# Design review of a nanobody against a streptococcal DUF1934 family protein

The starting design is a nanobody (VHH) with no reliably predicted placement on its target, a DUF1934 family protein from an unclassified Streptococcus. None of these binders has been made or assayed, so all structures and effects on binding are predictions.

Target sequence: MTSIPLKENLFREKMTAVRIVHAETGQLLGSANSMDFYPNTLSLFAIVDFFKIKPRTNYVLTVTVILPENGANLLYATRVNLEEEKINYRDEQGYGLANGSFDFQLSLNTKTDCLLLFSLIDEEGNELDTAYNYFKFI

Starting nanobody: EVQLVESGGGLVQAGGSLRLFCAASGFTISTSLMAWLRQAPGKRREWVALIAGNGKTDYADSVKDRFTISRDNAKNTVSLQMNSLKPEDTAIYFCARWTPLRPMLWGQGTQVTVSS

Computed backbone of the complex, before any changes:
């Protein structure tokens, strides 16, 4: 019996979940969103659940908006470096579970489909994981 | 052709300064995440500084307050001002562009050597 080998990093340094909420109300950003007017700017809050990240390690997390007519634009980039006390259920090599949160703004000039792309990058510049979050703005 | 070309490396005494330049061709840097990374002999590569399209910057703790990343959109260049250099800053310095859903683009690197 021959099994298919798994790719490296399938079970470490991933984003299990990304939740995006309106900063003012705490309600989840819906897959379809009616806006009072355009242009408009939303204040959003992201909660990112990390799977098996290492303490005292400089990751980079990015948020990119992709719009059909405008291509990709980076909205947010930050260092993620957590102390051991923020990381739960650590294994023998120190990898464990954590979350982080941050606010950002999304500016929309007109109704559109929207992809918010979250990327996790290690200290050597390798892209570890990518999360895709699709929204429609009406 | 899309490429990054670094320049400005060299030999400098501890406490001195250098400015690195990264010229981009084939794309516009103003909307990209640009970064400097470095690799010292026998060590893994590490990020040093980044600059986002909106102008936000961030730095590794080891270089914070000594290094400054900046961008010149008119010249399509990114630069790294390095002040108060220490021997541990000796490394090959790489300019890089991160683009979502694309492989990271790297320059060839420029050597910085800080003598005591």
């Amino acid at each position: 019996m021959t099994s298919i080998p798994l790719k490296e990093n399938l079970f470490r340094e991933k984003m299990t979940a990304v939740r995006i909420v309106h900063a003012e109300t705490g309600q989840l950003l819906g897959s379809a969103n009616s806006m009072d007017f355009y242009p408009n700017t939303l204040s959003l809050f992201a909660i990112v659940d990390f799977f098996k990240i290492k303490p005292r390690t400089n990751y980079v997390l990015t948020v990119t908006v992709i719009l059909p007519e405008n291509g990709a634009n980076l909205l947010y980039a930050t260092r993620v470096n957590l102390e051991e006390e923020k990381i739960n259920y650590r294994d023998e090599q120190g990898y464990g579970l954590a979350n982080g949160s941050f606010d950002f703004q999304l500016s929309l000039n007109t109704k559109t489909d929207c992809l918010l792309l979250f990327s996790l990058i290690d200290e050597e510049g390798n892209e570890l994981d990518t999360a895709y979050n699709y929204f429609k703005f009406i | 052709e899309v490429q990054l070309v670094e320049s400005g490396g060299g030999l400098v005494q501890a406490g001195g300064s250098l400015r690195l330049f990264c010229a981009a061709s084939g794309f516009t840097i103003s909307t990209s995440l640009m970064a400097w990374l470095r690799q010292a002999p026998g060590k893994r590569r590490e990020w040093v500084a980044l600059i986002a399209g909106n102008g936000k910057t961030d730095y590794a703790d080891s270089v914070k307050d000594r290094f400054t990343i900046s961008r010149d959109n008119a010249k399509n260049t990114v630069s790294l001002q390095m002040n108060s250099l220490k021997p541990e800053d000796t490394a090959i310095y790489f300019c890089a562009r991160w683009t979502p859903l694309r492989p990271m683009l790297w320059g060839q690197g420029t050597q910085v050597t800080v003598s005591s």

Residues are numbered sequentially along each chain, without an antibody numbering scheme. Each step makes one swap in the running best, which at first is the starting nanobody.

Step 1. The swap is L to M at position 33, in CDR1, where the uncertain placement leaves the leucine's contacts unknown. Predicted affinity is about the same, and leucine stays. The methionine variant has no settled pose either, so the result says little about what this position prefers.

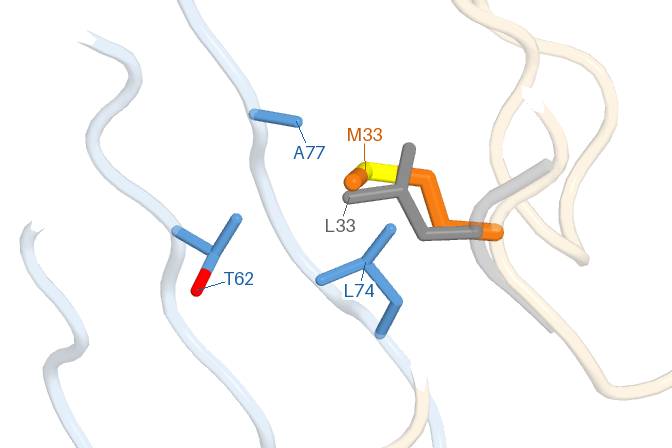
L to M at position 33, with the old side chain in gray, the new one in orange, and target T62, L74 and A77 in blue. These views use one predicted model apiece and draw its polar contacts as dashes; the text counts only contacts that most of the models share.

Step 2. In CDR3, T to Q at position 99 replaces another residue whose contacts cannot be assigned. Predicted affinity rises, and the variant becomes the running best. The nanobody now has a defined pose, yet Q99 makes no consistent contact with the target. The contacts do not explain the gain, though removing a β-branched residue may change the shape the loop prefers.

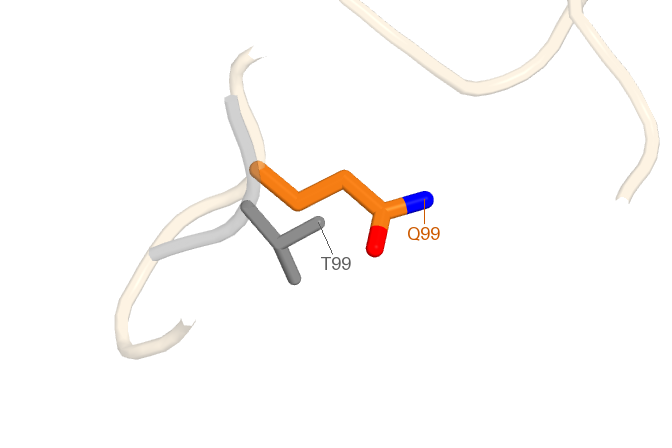
T to Q at position 99, with no target residue near enough to be drawn.

Step 3. W to L at position 98 replaces a CDR3 tryptophan that lies against target strand residues T62, S119 and I121 and hydrogen-bonds to target E127. The variant scores far below the running best and is dropped. It can no longer be placed reliably, probably because leucine offers neither the broad face of the indole ring nor its hydrogen-bond donor.

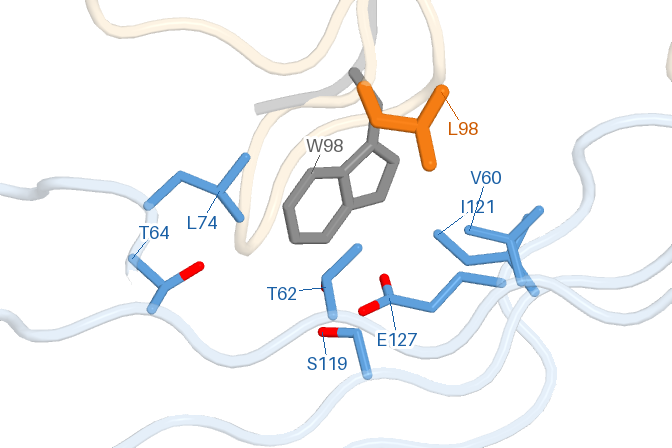
W to L at position 98, with target residues including T62, S119, I121 and E127.

Step 4. L to Y at position 33 changes the CDR1 leucine, which now rests on target L74 and A77. Predicted affinity falls sharply, so leucine remains. The tyrosine variant has no clear pose, and its large, rigid ring may not fit the space that leucine occupies.

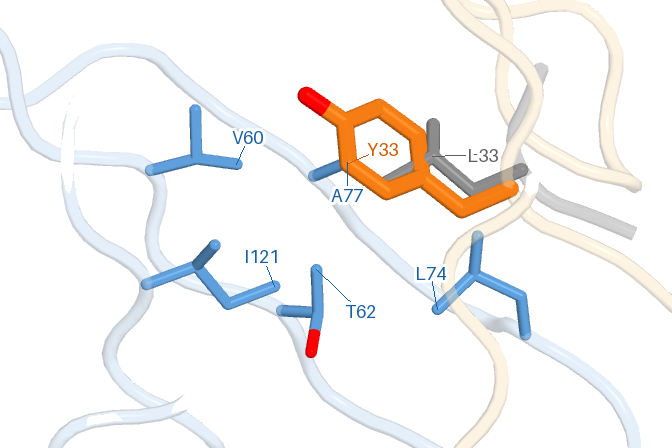
L to Y at position 33, with target V60, T62, L74, A77 and I121.

Step 5. K to I at position 56 replaces a CDR2 lysine that only grazes target Y76 and A77. The variant scores level with the running best and is not kept. Isoleucine merely brushes target L75 and A77, which suggests that one marginal contact has been traded for another.

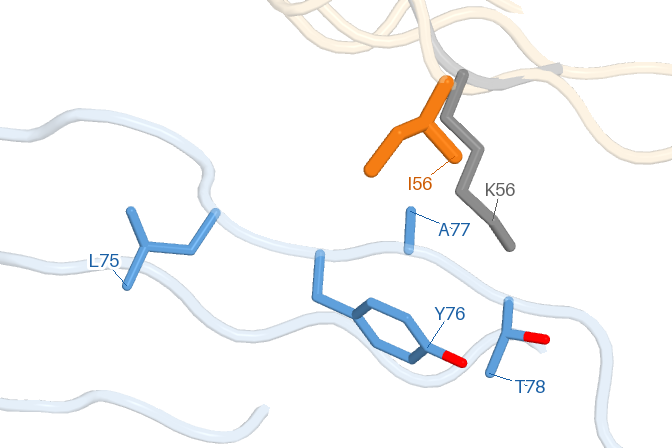
K to I at position 56, with target L75, Y76, A77 and T78.

Step 6. K to M at position 56 alters the same lysine at the fringe of target Y76 and A77. Predicted affinity holds steady, and lysine stays. Methionine sits more fully against both residues, but the extra nonpolar contact brings no evident benefit.

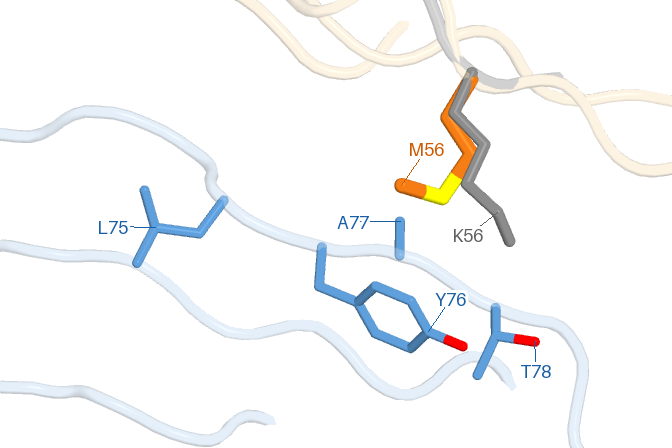
K to M at position 56, beside target L75, Y76, A77 and T78.

Step 7. K to L at position 56 again starts from the lysine's light touch on target Y76 and A77. The result is essentially a tie, leaving the running best unchanged. Leucine packs against both residues, so in this background packing at position 56 seems insufficient to improve the design.

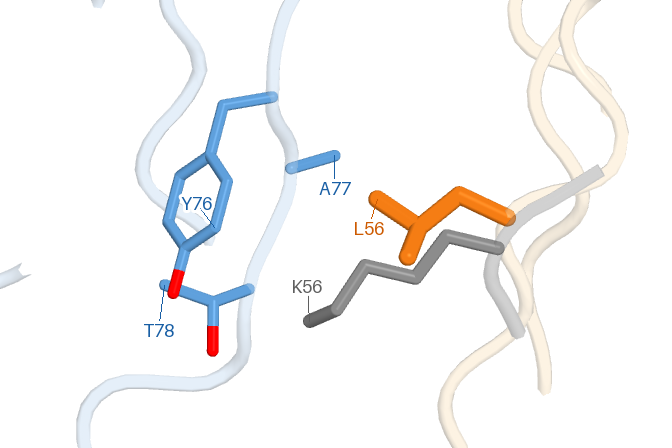
K to L at position 56, with target Y76, A77 and T78.

Step 8. L to G at position 33 removes the side chain that meets target L74 and A77. The variant scores far below the running best and is set aside. No dependable pose remains. Glycine probably leaves a gap at the interface and may also loosen CDR1.

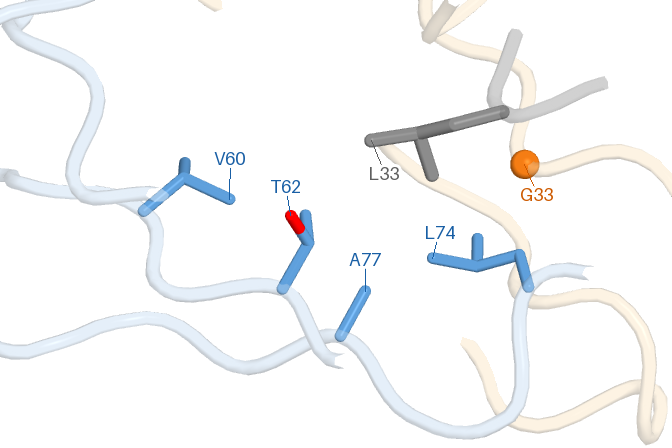
L to G at position 33, with target V60, T62, L74 and A77.

Step 9. N to G at position 54 replaces a CDR2 asparagine that hydrogen-bonds to the backbone of target L75. Predicted affinity hardly moves, and asparagine is retained. Glycine has no lasting contact with the target, which suggests that the bond adds little here or that greater loop freedom offsets its loss.

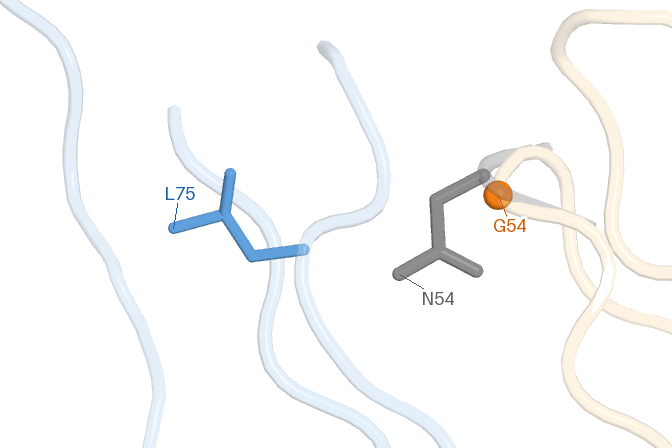
N to G at position 54, with target L75.

Step 10. L to I at position 33 exchanges the leucine lying on target L74 and A77 for its isomer. Predicted affinity falls steeply, and the swap is discarded. The placement again becomes uncertain. Because isoleucine matches leucine in size and hydrophobicity but branches closer to the backbone, shape probably matters here, which also fits the tyrosine and glycine results.

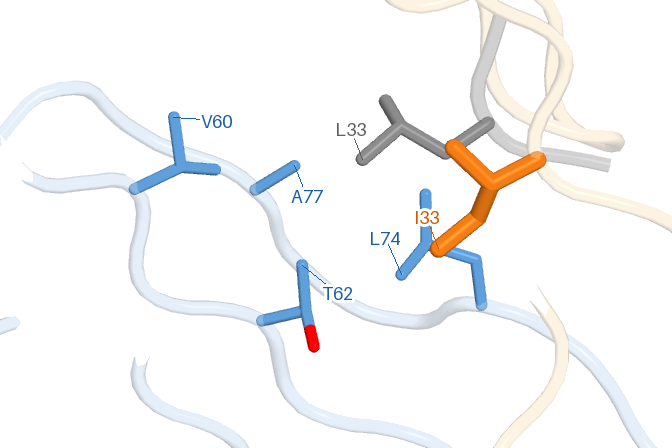
L to I at position 33, beside target V60, T62, L74 and A77.

Step 11. L to V at position 101 shortens a CDR3 side chain that packs against target strand residue L117. The variant scores far below the running best, which keeps its leucine. With valine there is no trustworthy pose, perhaps because the shorter side chain cannot reach its nonpolar partner.

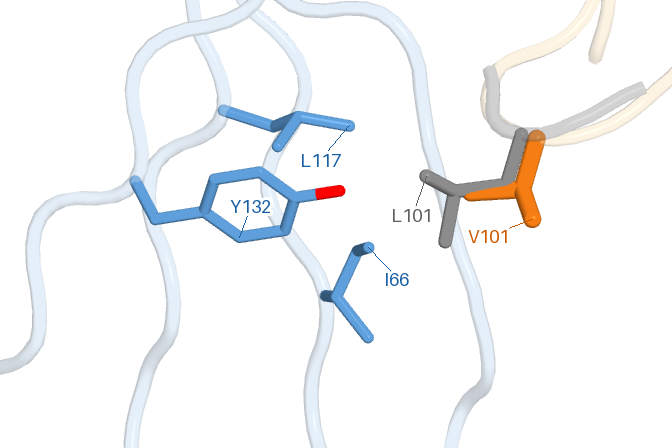
L to V at position 101, with target I66, L117 and Y132.

Step 12. L to Y at position 50 replaces a CDR2 leucine in contact with target V60. Predicted affinity rises sharply, making this the running best. Tyrosine keeps the V60 contact, adds packing against target A77 and hydrogen-bonds to the backbone of target A77 and T78. Elsewhere, binder L33 loses contact with target A77, and binder D58 loses its hydrogen bond to the backbone of target R79. A ring that covers nonpolar side chains while its hydroxyl reaches the strand backbone appears to outweigh those losses.

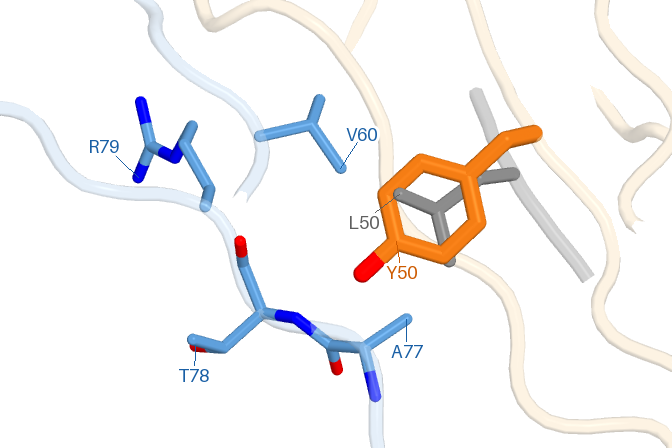
L to Y at position 50, with target V60, A77, T78 and R79.

Step 13. P to I at position 100 replaces a CDR3 proline that sits against target T64. Predicted affinity falls, and proline stays. Isoleucine touches target T64 and A72, and binder L33 regains target A77, but binder W98 loses its hydrogen bond to target E127. Proline's rigid backbone may help position the neighbouring tryptophan, a role apparently worth more than the added packing.

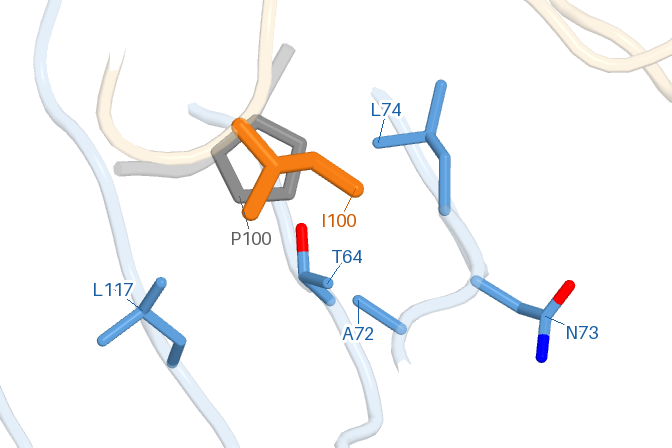
P to I at position 100, with target T64, A72, N73, L74 and L117.

Step 14. Y to R at position 50 replaces the tyrosine that covers target V60 and A77 and bonds to the backbone of A77 and T78. The variant scores far below the running best and is dropped. It has no reliable placement. Arginine can donate hydrogen bonds, but its flexible, charged side chain probably suits this nonpolar patch poorly, especially with target R79 nearby.

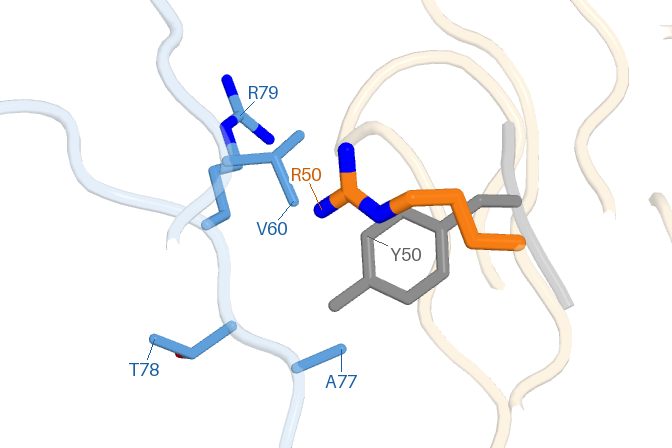
Y to R at position 50, with target V60, A77, T78 and R79.

Step 15. A to L at position 52 enlarges a CDR2 residue that only just reaches target L74. The variant scores above the running best and takes its place. Leucine nestles against target L74, Y76 and A77, probably filling space that alanine leaves open. The gain comes even though binder E46 now lies close to target E123, another negative charge.

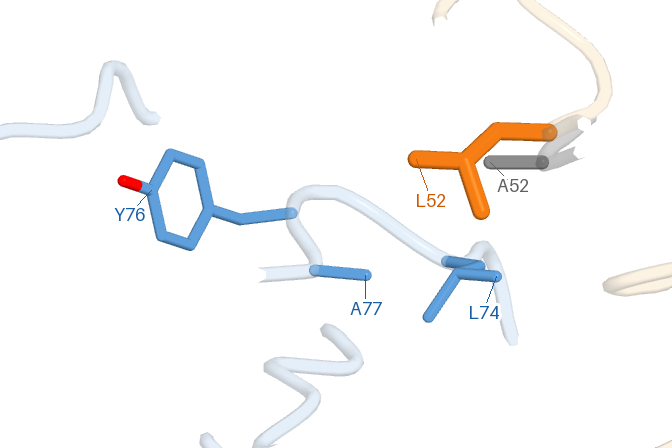
A to L at position 52, with target L74, Y76 and A77.

Step 16. L to F at position 101 changes the CDR3 leucine resting on target L117. Predicted affinity falls, and leucine is retained. Phenylalanine reaches target I66 and Y132 as well as L117, so the contacts alone do not explain the loss. Taken with the valine result, it suggests a site that prefers leucine's size and shape.

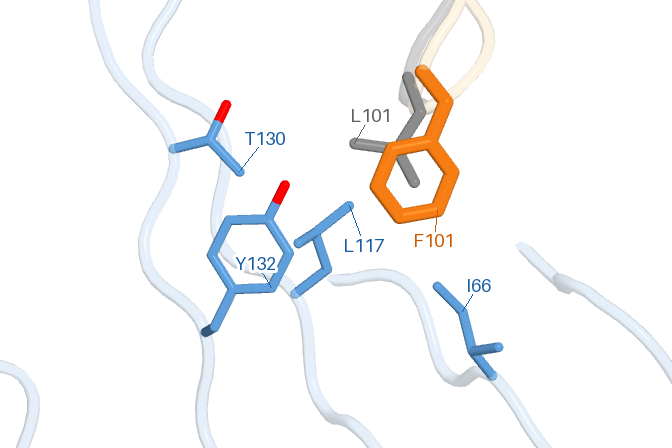
L to F at position 101, with target I66, L117, T130 and Y132.

Step 17. K to I at position 56 is made with binder Y50 and L52 in place, and with the lysine now hydrogen-bonded to the backbone of target A77. Predicted affinity rises, and the swap is kept. Isoleucine lies against target Y76. Binder Y50 and N54 gain hydrogen bonds to the backbone of target R79 and L75, respectively, and binder D58 forms a salt bridge with target R79, while binder L33 loses contact with target L74. Since the same swap is neutral in step 5, its benefit probably depends on how the remodelled CDR2 settles along this strand.

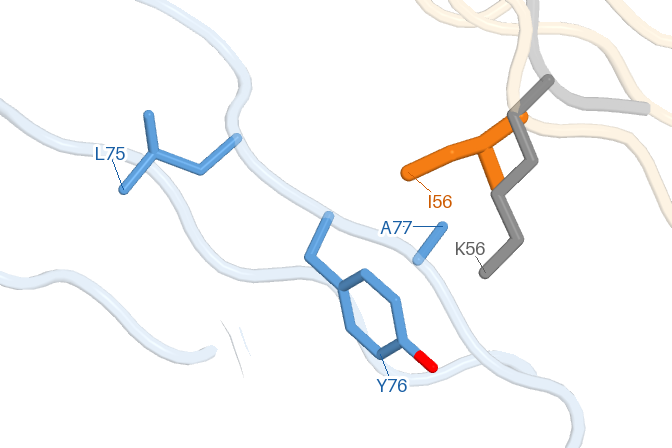
K to I at position 56, with target L75, Y76 and A77.

The best design overall comes from step 17 and carries T to Q at position 99, L to Y at position 50, A to L at position 52 and K to I at position 56. It scores far above the starting nanobody, and its interface is predicted with confidence.

Final nanobody: EVQLVESGGGLVQAGGSLRLFCAASGFTISTSLMAWLRQAPGKRREWVAYILGNGITDYADSVKDRFTISRDNAKNTVSLQMNSLKPEDTAIYFCARWQPLRPMLWGQGTQVTVSS

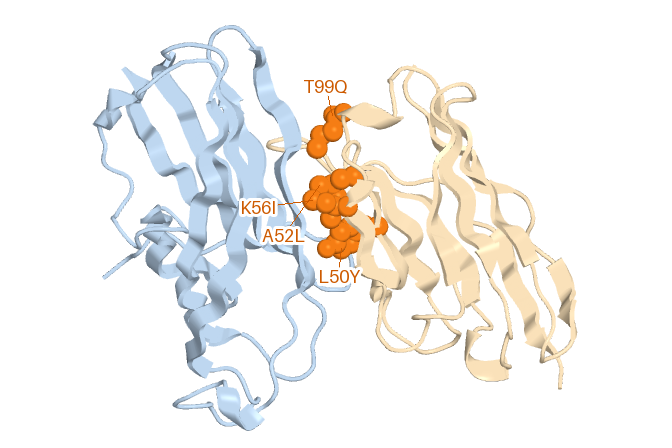
The whole final complex, with the target in pale blue, the binder in pale orange and the side chains that differ from the start as orange spheres.

The predictions favor a binder that covers the nonpolar side chains of the target's strands and hydrogen-bonds to the backbone between target L75 and R79. In CDR2, that means tyrosine at position 50, which does both, and leucine at 52 against target L74, Y76 and A77. Isoleucine at 56 helps once those are present, whereas nonpolar swaps there are neutral beforehand. Binder N54 adds a bond to the target backbone, though its removal is neutral in the earlier background.

In CDR3, the predictions favor tryptophan at 98 for its broad packing and its bond to target E127, proline at 100 against target T64, and leucine at 101 against target L117. Glutamine is preferred to threonine at 99, apparently for an indirect reason. Leucine remains the best-supported choice at 33 in CDR1, although its direct contacts are gone in the final model.

Other modelled contacts are untested by any swap. Binder D58 and D61 form salt bridges with target R79. Framework residues L37, R44, R45, W47 and W106, together with CDR3 M104, meet the target loop from D122 to G125, where binder R44 pairs with target E124.

The predictions argue against arginine at binder position 50, leucine at 98, isoleucine at 100, valine or phenylalanine at 101, and glycine, isoleucine or tyrosine at 33. Touching more of the target is not always an improvement: the favored side chains appear to be those whose shape fits the site and preserves the hydrogen bonds around it.